# A helical minibinder against a sigma-70 family factor

We start with a 63-residue minibinder of three helices, lying against a largely helical target, a bacterial RNA polymerase sigma factor of the sigma-70 family. Every structure and binding effect we discuss is computed, and none is measured.

The starting design is: SDDEDALFREVFDALLRPMLPEEAQERIEALLSSRSPRDRSIGKRLVIALIEVFYQYWEKRRQ

The target is: MTTLAPDDVTGLLHEWRQGDAAAFEKLMPLVYGEMRRLAHRYMRQERGGHTLQTTALINEAYLRLVGQRQVEWQGRAHFFAVTAQVMRHVLIDHARRLHLLKRGGAEAQRVELFEAEAMTRERAAELVALDEALRELARLDERKASVVELRYFGGLSLEETAEVLEVSVMTVRRDWRAAKAWLYKEVMCDDS

Here is the predicted structure of the unmutated complex.
């Protein structure tokens, strides 16, 4: 079992930022090893299993994307798509936990008092509703749903989204506008 | 811990930030810098998951 001091990793990362491609090849296994050790430590520290379940969900989403064999791993565009999915899964998982806290339980109420600066319960409910509306949109128009996932959760520009989806920027612009209008009706006009 | 938090930030800044869309960078930065321990934990989970993805991508390109 090896524990690296943060300064050791930081020093190697600084050398990488100076543009040495050979340094990257040496650095990456060390950083990955340290990140894996930290992830394992999280699992042991989280007695309730929260971190483990979230990590498993993220890994499952990644394996599903790669396992589809329809998206070749070709650098930036693939990473952007995976990033959007990871962001969505992690944020929605958090929002669902906050949404369920409305249902009661001693543990839920203790969490509420501690999170004064965190995502509000109203915002969490809105995100859960958004995720459900996106699932519905995906059934009706998969491309529009993908545009929302990439833009809203992944933070991709119109150009980056067009690259990932292999459509024109104009198509993305139209899809983004239409999807926002549709989702607004489904989420905001249906709040009672 | 502070040392652990510093490590996640250095990994994010050096390896992930250059590979991420600008708005995604800002969102993860906000989580890692949040006063909420829960937000910081979410940010760390994102960093771990994205490093896993990046490493698998890097490994496949080496083959």
């Amino acid at each position: 079992m090896t524990t690296l001091a943060p300064d050791d990793v930081t020093g190697l990362l600084h050398e990488w930022r100076q543009g040495d491609a050979a340094a990257f090849e040496k650095l990456m296994p060390l950083v990955y090893g340290e990140m894996r050790r930290l992830a394992h430590r999280y699992m042991r520290q989280e007695r309730g299993g929260h971190t483990l379940q979230t990590t498993a969900l993220i890994n499952e989403a990644y394996l599903r994307l790669v396992g589809q064999r329809q998206v070749e791993w070709q650098g930036r565009a693939h990473f952007f798509a995976v990033t959007a999915q990871v962001m969505r899964h992690v944020l929605i998982d958090h929002a669902r936990r906050l949404h369920l806290l409305k249902r009661g339980g001693a543990e839920a109420q203790r969490v509420e008092l501690f999170e004064a600066e965190a995502m509000t319960r109203e915002r969490a409910a809105e995100l859960v509703a958004l995720d459900e509306a996106l699932r519905e949109l995906a059934r009706l128009d998969e491309r529009k749903a993908s545009v929302v996932e990439l833009r809203y959760f992944g933070g991709l520009s119109l150009e980056e989204t067009a690259e990932v989806l292999e459509v024109s920027v104009m198509t993305v612009r139209r899809d983004w506008r239409a999807a926002k209008a549709w989702l607004y009706k489904e989420v905001m006009c249906d709040d009672s | 811990s502070d040392d652990e938090d510093a490590l996640f930030r250095e990994v994010f800044d050096a390896l992930l930030r250059p590979m991420l869309p600008e708005e995604a960078q800002e969102r993860i930065e906000a989580l890692l810098s949040s006063r909420s321990p829960r937000d910081r934990s979410i940010g760390k989970r994102l960093v771990i998951a994205l490093i896993e993805v990046f490493y698998q991508y890097w490994e496949k390109r080496r083959q």

The binder's first helix lays F8, V11 and L15 along a hydrophobic stretch of the target that includes L13, F24, V31, M35 and L38. The following loop and second helix reach target F79, F80 and M87. The long third helix runs from target H94, past V90 and V86, to M28 and F24. This is our first lead, and each new design is made from the current lead and compared with it.

1. R to Y at position 45, E to L at position 52 and Q to M at position 56 together appear to have little effect on predicted binding. All sit in the third helix. Position 45 trades a hydrogen bond to target T54 for packing on Y42, and no longer holds a positive charge near R97. L52 touches target Y32 and R36 but loses the hydrogen bond to Y32, and position 56 moves from target Y62 to V66. Gains and losses may cancel, and we keep the current lead.

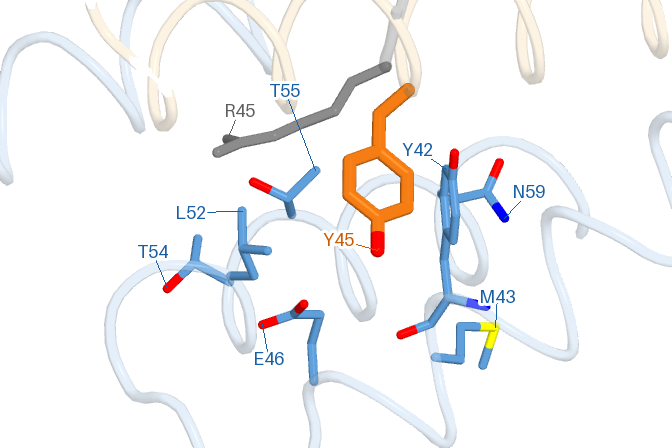
R to Y at position 45 near target Y42, E46 and T54, with the old side chain gray, the new one orange and target residues blue. In every panel, a dashed line is a polar contact in that particular model; the description keeps to bonds found in a majority of the models.

2. Predicted affinity stays about the same with A to D at position 14. This first-helix residue keeps its contact with target L13 and gains a salt bridge to R17, but loses its backbone hydrogen bond to W16. The new charge pair perhaps only repays what is lost, and we leave it behind.

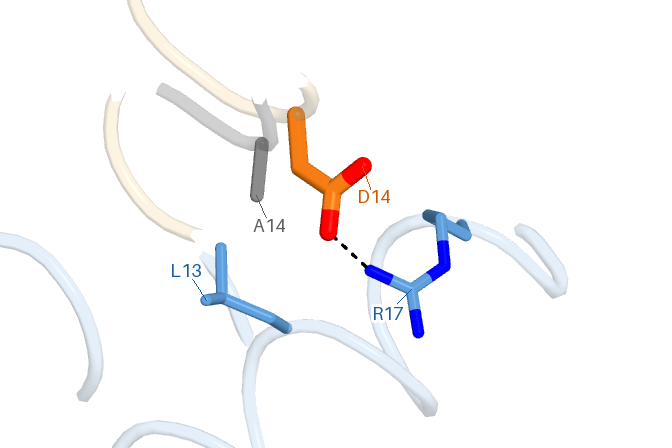
A to D at position 14, beside target L13 and R17.

3. Against the target, V to I at position 11 with L to E at position 15 makes for a far worse predicted binder. In the current lead, both first-helix residues touch target V31, and L15 also meets L13 and F24. The variant cannot be placed reliably, so we have no new contacts to read. Burying a charged glutamate among those hydrophobic residues is the likely problem. Neither substitution is kept.

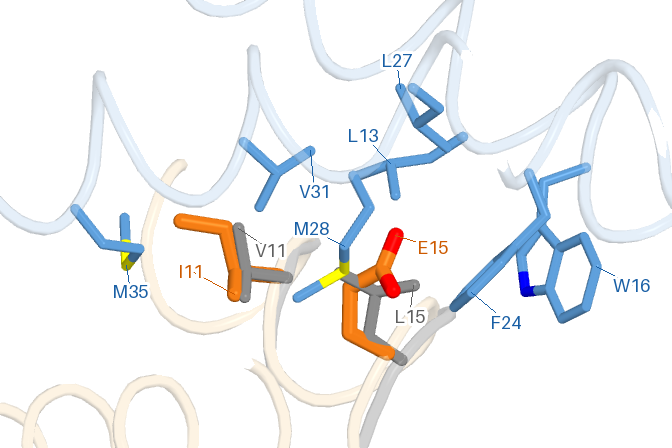
L to E at position 15 and V to I at position 11, laid onto the earlier design's pose near target L13, F24, V31 and M35.

4. S to T at position 41 appears to improve predicted binding greatly. The serine, early in the third helix, has no consistent partner, and the threonine only grazes target Y42. Nearby, binder K44 gains a hydrogen bond to Y42 and binder R45 meets target E46, while binder I28 and Y57 lose contacts. The extra methyl group may adjust how the helix sits, but the contacts do not explain so large a gain. This design becomes the current lead.

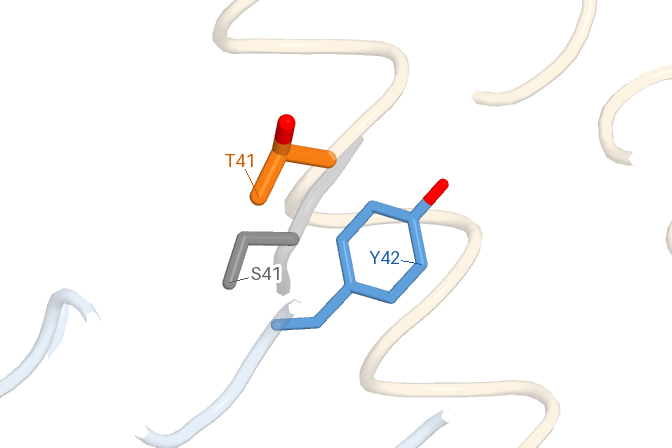
S to T at position 41, beside target Y42.

5. Predicted affinity goes down sharply with V to A at position 11 and A to G at position 24. Binder V11 had rested on target V31, and A24, in the second helix, on M87. Now no dependable binding arrangement emerges. Both substitutions remove hydrophobic surface, and glycine tends to loosen helices, so either could be responsible. We drop both.

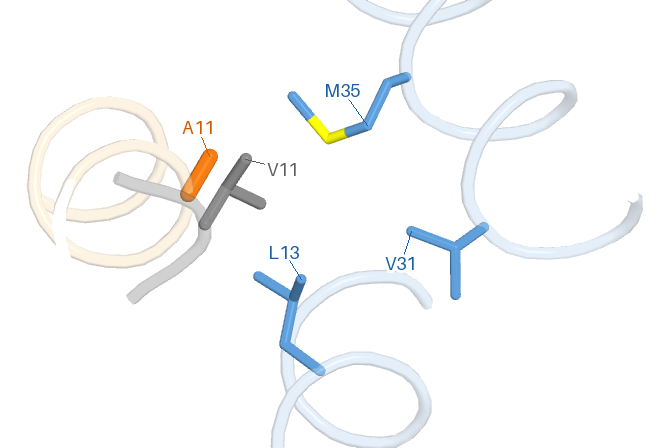
V to A at position 11, with target L13, V31 and M35.

6. Against the target, M to V at position 19, L to I at position 46 and F to L at position 54 make for a better predicted binder. Position 19, in the first loop, stays on target F79. In the third helix, I46 adds target V86 to its contacts with M87 and V90, while L54 keeps F79 and gives up F24 and M28. Binder A49 also reaches V86. A closer fit along this hydrophobic target helix is plausible, though we cannot credit any one substitution. All three join the current lead.

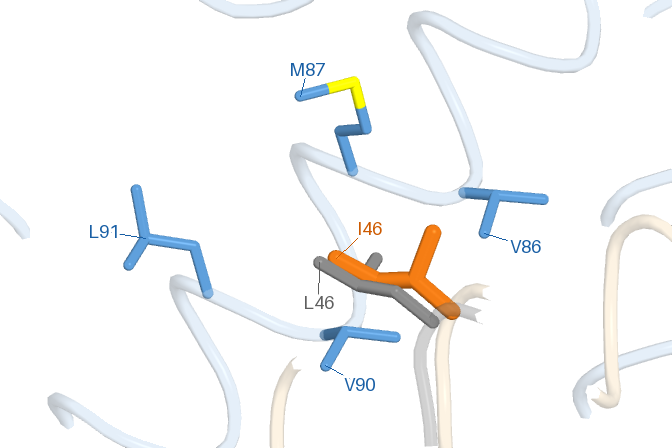
L to I at position 46, with target V86, M87, V90 and L91.

7. E to D at position 52 with K to F at position 60 appears to impair predicted binding severely. In the third helix, the shorter D52 still touches target Y32 and adds a hydrogen bond to it, while position 60 has no regular partner before or after. The binder shifts, however, pulling its L20 off target F79 and T83 and its P21 off L156. That lost loop packing may account for the drop, though the cause of the shift is unclear. The current lead stands.

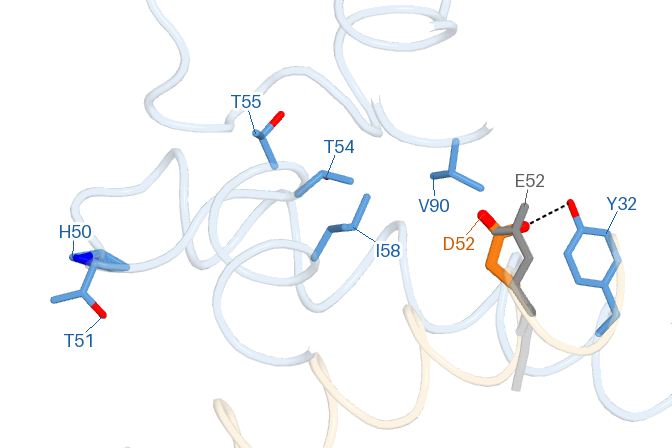
E to D at position 52, with target residues including Y32, T54 and I58.

8. Predicted affinity falls steeply with Y to L at position 55 and R to A at position 61, both late in the third helix. The tyrosine had covered target M28, P29 and Y32, and leucine misses P29. Neither residue at position 61 holds a lasting contact. The binder moves, and its F8 and K44 lose interactions with target Y42. The broad ring may help to seat the helix, but this pair does not isolate it. We keep neither substitution.

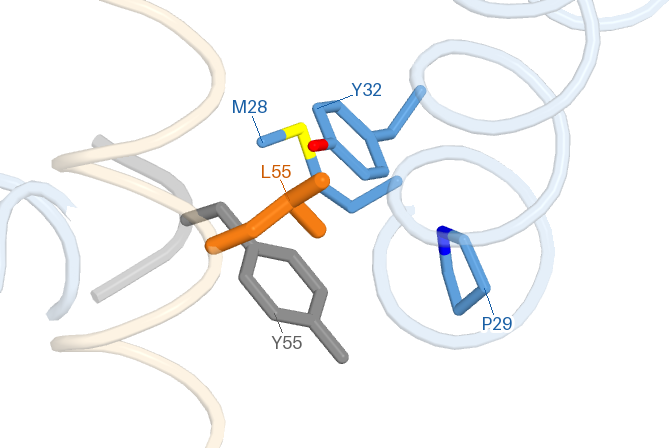
Y to L at position 55, with target M28, P29 and Y32.

9. Against the target, I to V at position 46 with Y to N at position 55 makes for a worse predicted binder. Valine, one carbon smaller, retains target M87 and V90 but loses V86. The small, polar asparagine keeps only target Y32, and binder R62 loses its salt bridge to E25. Thinner packing at both third-helix sites is a reasonable explanation, and we stay with the current lead.

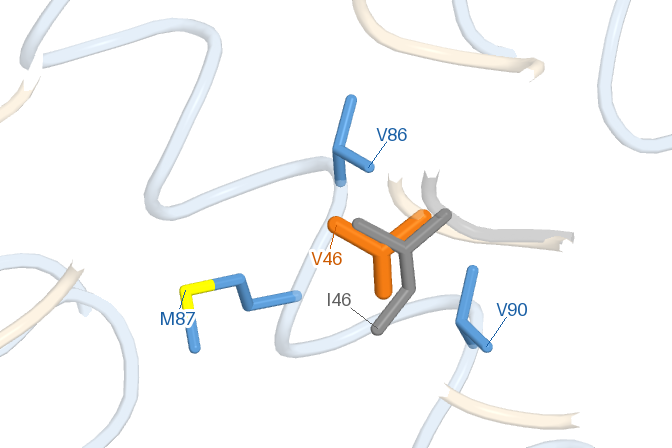
I to V at position 46, with target V86, M87 and V90.

10. E to Q at position 4, L to F at position 16 and I to Y at position 46 appear to weaken predicted binding greatly. In the first helix, E4 had formed a salt bridge with target R41, and L16 had just brushed F79. The variant has no trustworthy placement. Glutamine removes the charge, and tyrosine may be too bulky for the space against target V86, M87 and V90, but we cannot separate the three effects. All are discarded.

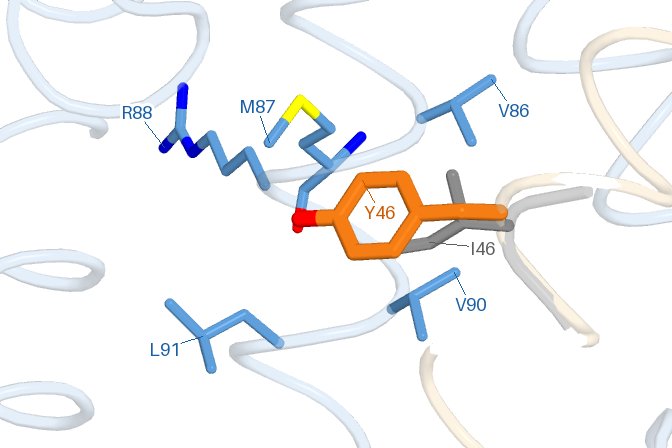
I to Y at position 46, laid onto the earlier design's pose near target V86, M87 and V90.

11. Predicted affinity drops a long way with L to I at position 15, Y to V at position 55 and Y to I at position 57. L15 had nestled among target L13, F24, L27 and V31, Y55 against M28, P29 and Y32, and Y57 against H78 and F79. Where the variant sits is uncertain. All three replacements are hydrophobic but branch close to the backbone, which suggests that shape or helix stability matters too. The current lead is unchanged.

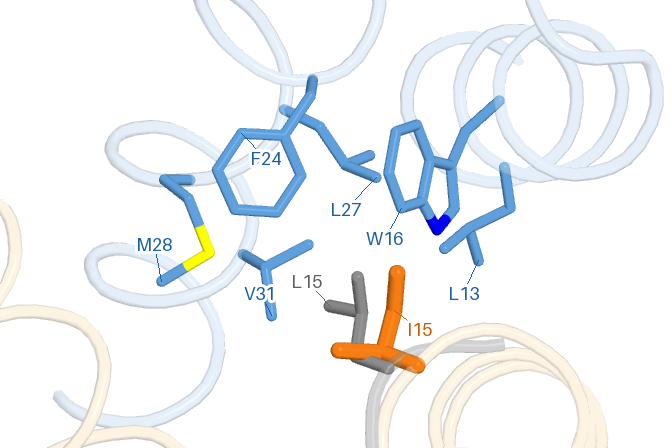
L to I at position 15, laid onto the earlier design's pose among target L13, F24, L27 and V31.

12. Against the target, E to D at position 4 makes for an essentially unchanged binder in the prediction. Aspartate preserves the salt bridge to target R41 and the hydrogen bond to Y42, and leans on Y42 in place of L38. Binder S1 and D3 also engage R41, while binder R62 loses its salt bridge to E25. Either acid seems to serve, and we retain E4.

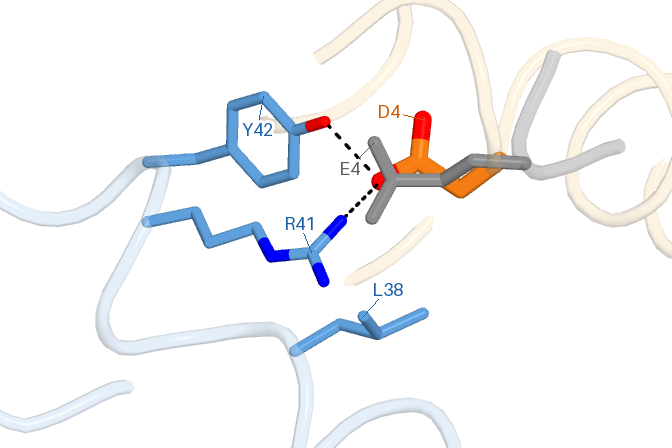
E to D at position 4, with target L38, R41 and Y42.

13. F to I at position 8, E to Y at position 10 and R to Q at position 38 appear to impair predicted binding. In the first helix, F8 had spanned target M35, L38 and Y42, whereas isoleucine reaches only L38. Y10 packs against target V9 and L13, where glutamate had made only glancing contact. In the third helix, Q38 stays on target H94 but loses the salt bridge to E115. The losses probably outweigh the new packing, and nothing is carried forward.

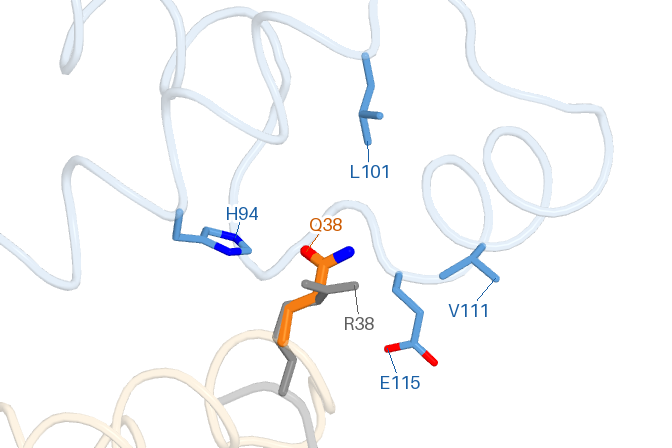
R to Q at position 38, with target H94, L101, V111 and E115.

14. Predicted affinity goes down heavily with R to M at position 45 and V to N at position 53, both in the third helix. R45 had touched target Y42 and V90 and paired with D93, despite lying near the positive R97. Methionine meets M43 instead. Position 53 leaves target F79 and V82 for W73, and binder L54 loses F79 as well. Asparagine plausibly suits that hydrophobic patch poorly, though the methionine may contribute. We set this design aside.

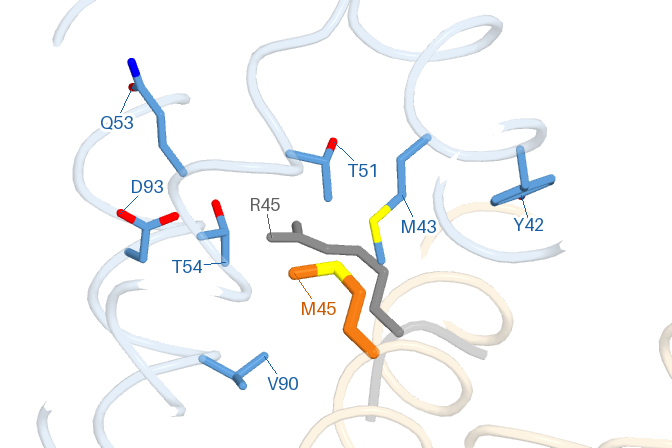
R to M at position 45, with target residues including Y42, M43, V90 and D93.

15. Against the target, V to T at position 11, I to V at position 46 and R to Y at position 61 make for a far worse predicted binder. The more polar T11 only skims target L13, V31 and M35, where valine had packed on V31. The binder changes position: V46 leaves target V86, M87 and V90 for A61, and the previously free position 61 meets L91. Binder V19 and L20 both lose F79. The new contacts seem a poor exchange for the old ones, and the current lead remains.

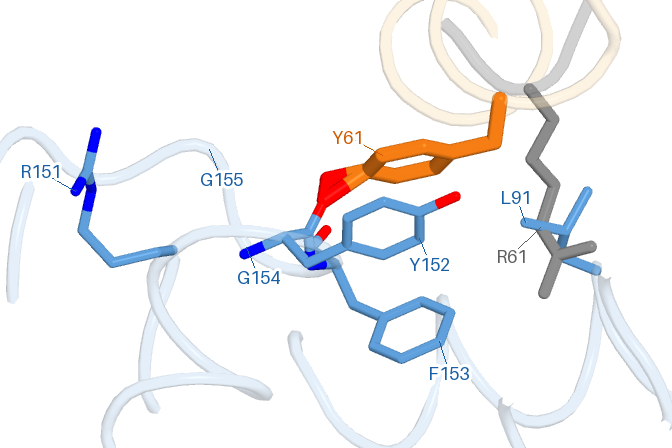
R to Y at position 61, with the old binder laid onto the new pose, near target L91, Y152 and F153.

16. V to I at position 11 with R to E at position 45 appears to improve predicted binding. The larger I11 keeps target V31 and adds M35, which supports our suspicion of the glutamate in design 3. E45 gives up the salt bridge to target D93, but packs against H94 and hydrogen bonds to it. It also trades a like-charge neighbor, target R97, for another, E46, while binder R38 moves from H94 to L98. Fuller packing, the new hydrogen bond or both could explain the gain. The pair enters the current lead.

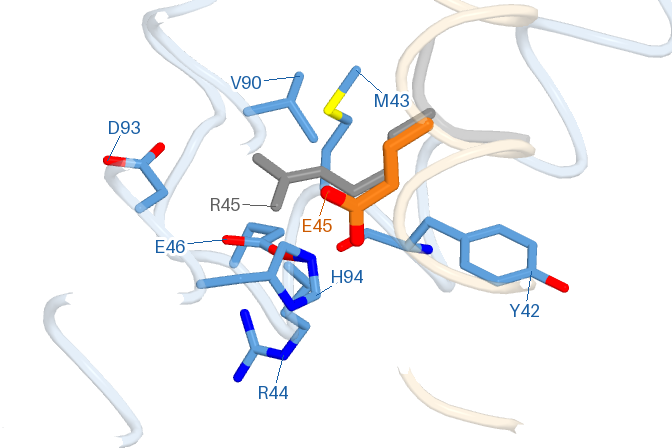
R to E at position 45, with target residues including E46, D93 and H94.

17. Predicted affinity goes down with P to L at position 21 and R to N at position 62. Leucine keeps the loop's contacts with target F80 and L156 and adds E160. Position 62, at the end of the third helix, hardly reaches target E25 in either form. These contacts do not explain the decline, although proline's rigidity may help to shape the loop. Neither substitution is adopted.

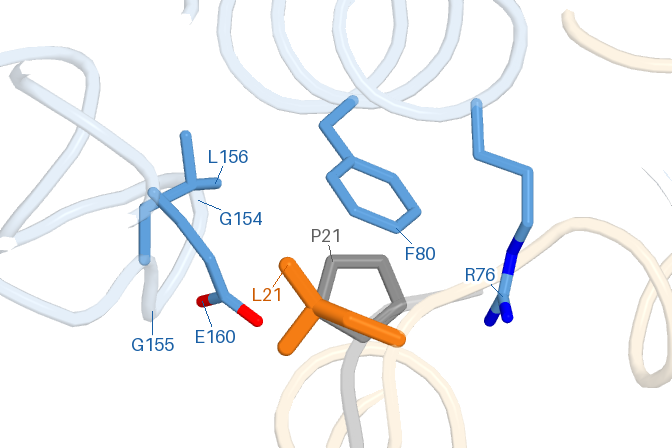
P to L at position 21, with target residues including F80, L156 and E160.

18. Against the target, D to E at position 13 with R to K at position 35 makes for much the same predicted binder. The first-helix D13 had faintly touched target R17, and glutamate makes no persistent contact. Position 35, in the second loop, has no stable partner either way. Both substitutions conserve charge at the margins of the interface, which likely explains the result. We keep the current lead.

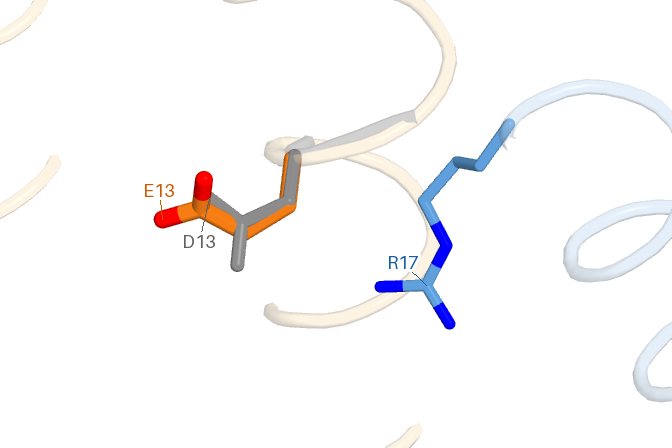
D to E at position 13, near target R17.

The best design overall is design 16. It carries S to T at position 41, M to V at position 19, L to I at position 46, F to L at position 54, V to I at position 11 and R to E at position 45. It is predicted to bind far better than the starting design, and its interface is modelled with confidence.

Its sequence is: SDDEDALFREIFDALLRPVLPEEAQERIEALLSSRSPRDRTIGKEIVIALIEVLYQYWEKRRQ

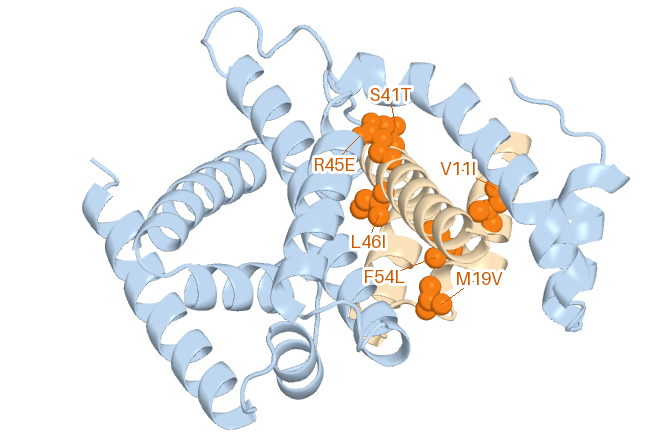
The whole final complex, with the target pale blue, the binder pale orange and the side chains that differ from the start as orange spheres.

So what does this target want? The predictions favor well-fitted hydrophobic side chains on two surfaces. On one, binder F8, I11 and L15 cover target L13, F24, V31, M35 and L38, while the rings of Y55 and W58 cover M28 and P29. On the other, binder I46, L50, V53 and L54 follow the target helix from F79 to V90, and the loop residues V19, L20 and P21 close over F79, F80 and T83.

Around that core, the predictions favor threonine at binder position 41, the only gain traced to a single substitution. They accept either acid at position 4, facing target R41, and the best design places glutamate at position 45 against target H94 and arginine at position 38 near an acidic target loop.

They argue against charged or polar residues at binder positions 11, 15 and 53, against losing the rings at 8 and 55 or the proline at 21, and against valine or tyrosine at 46. Each of those warnings comes from substitutions made in combination, so each is an inference. Substitutions that shift the binder off its hydrophobic contacts are predicted to cost binding even when they create new contacts elsewhere.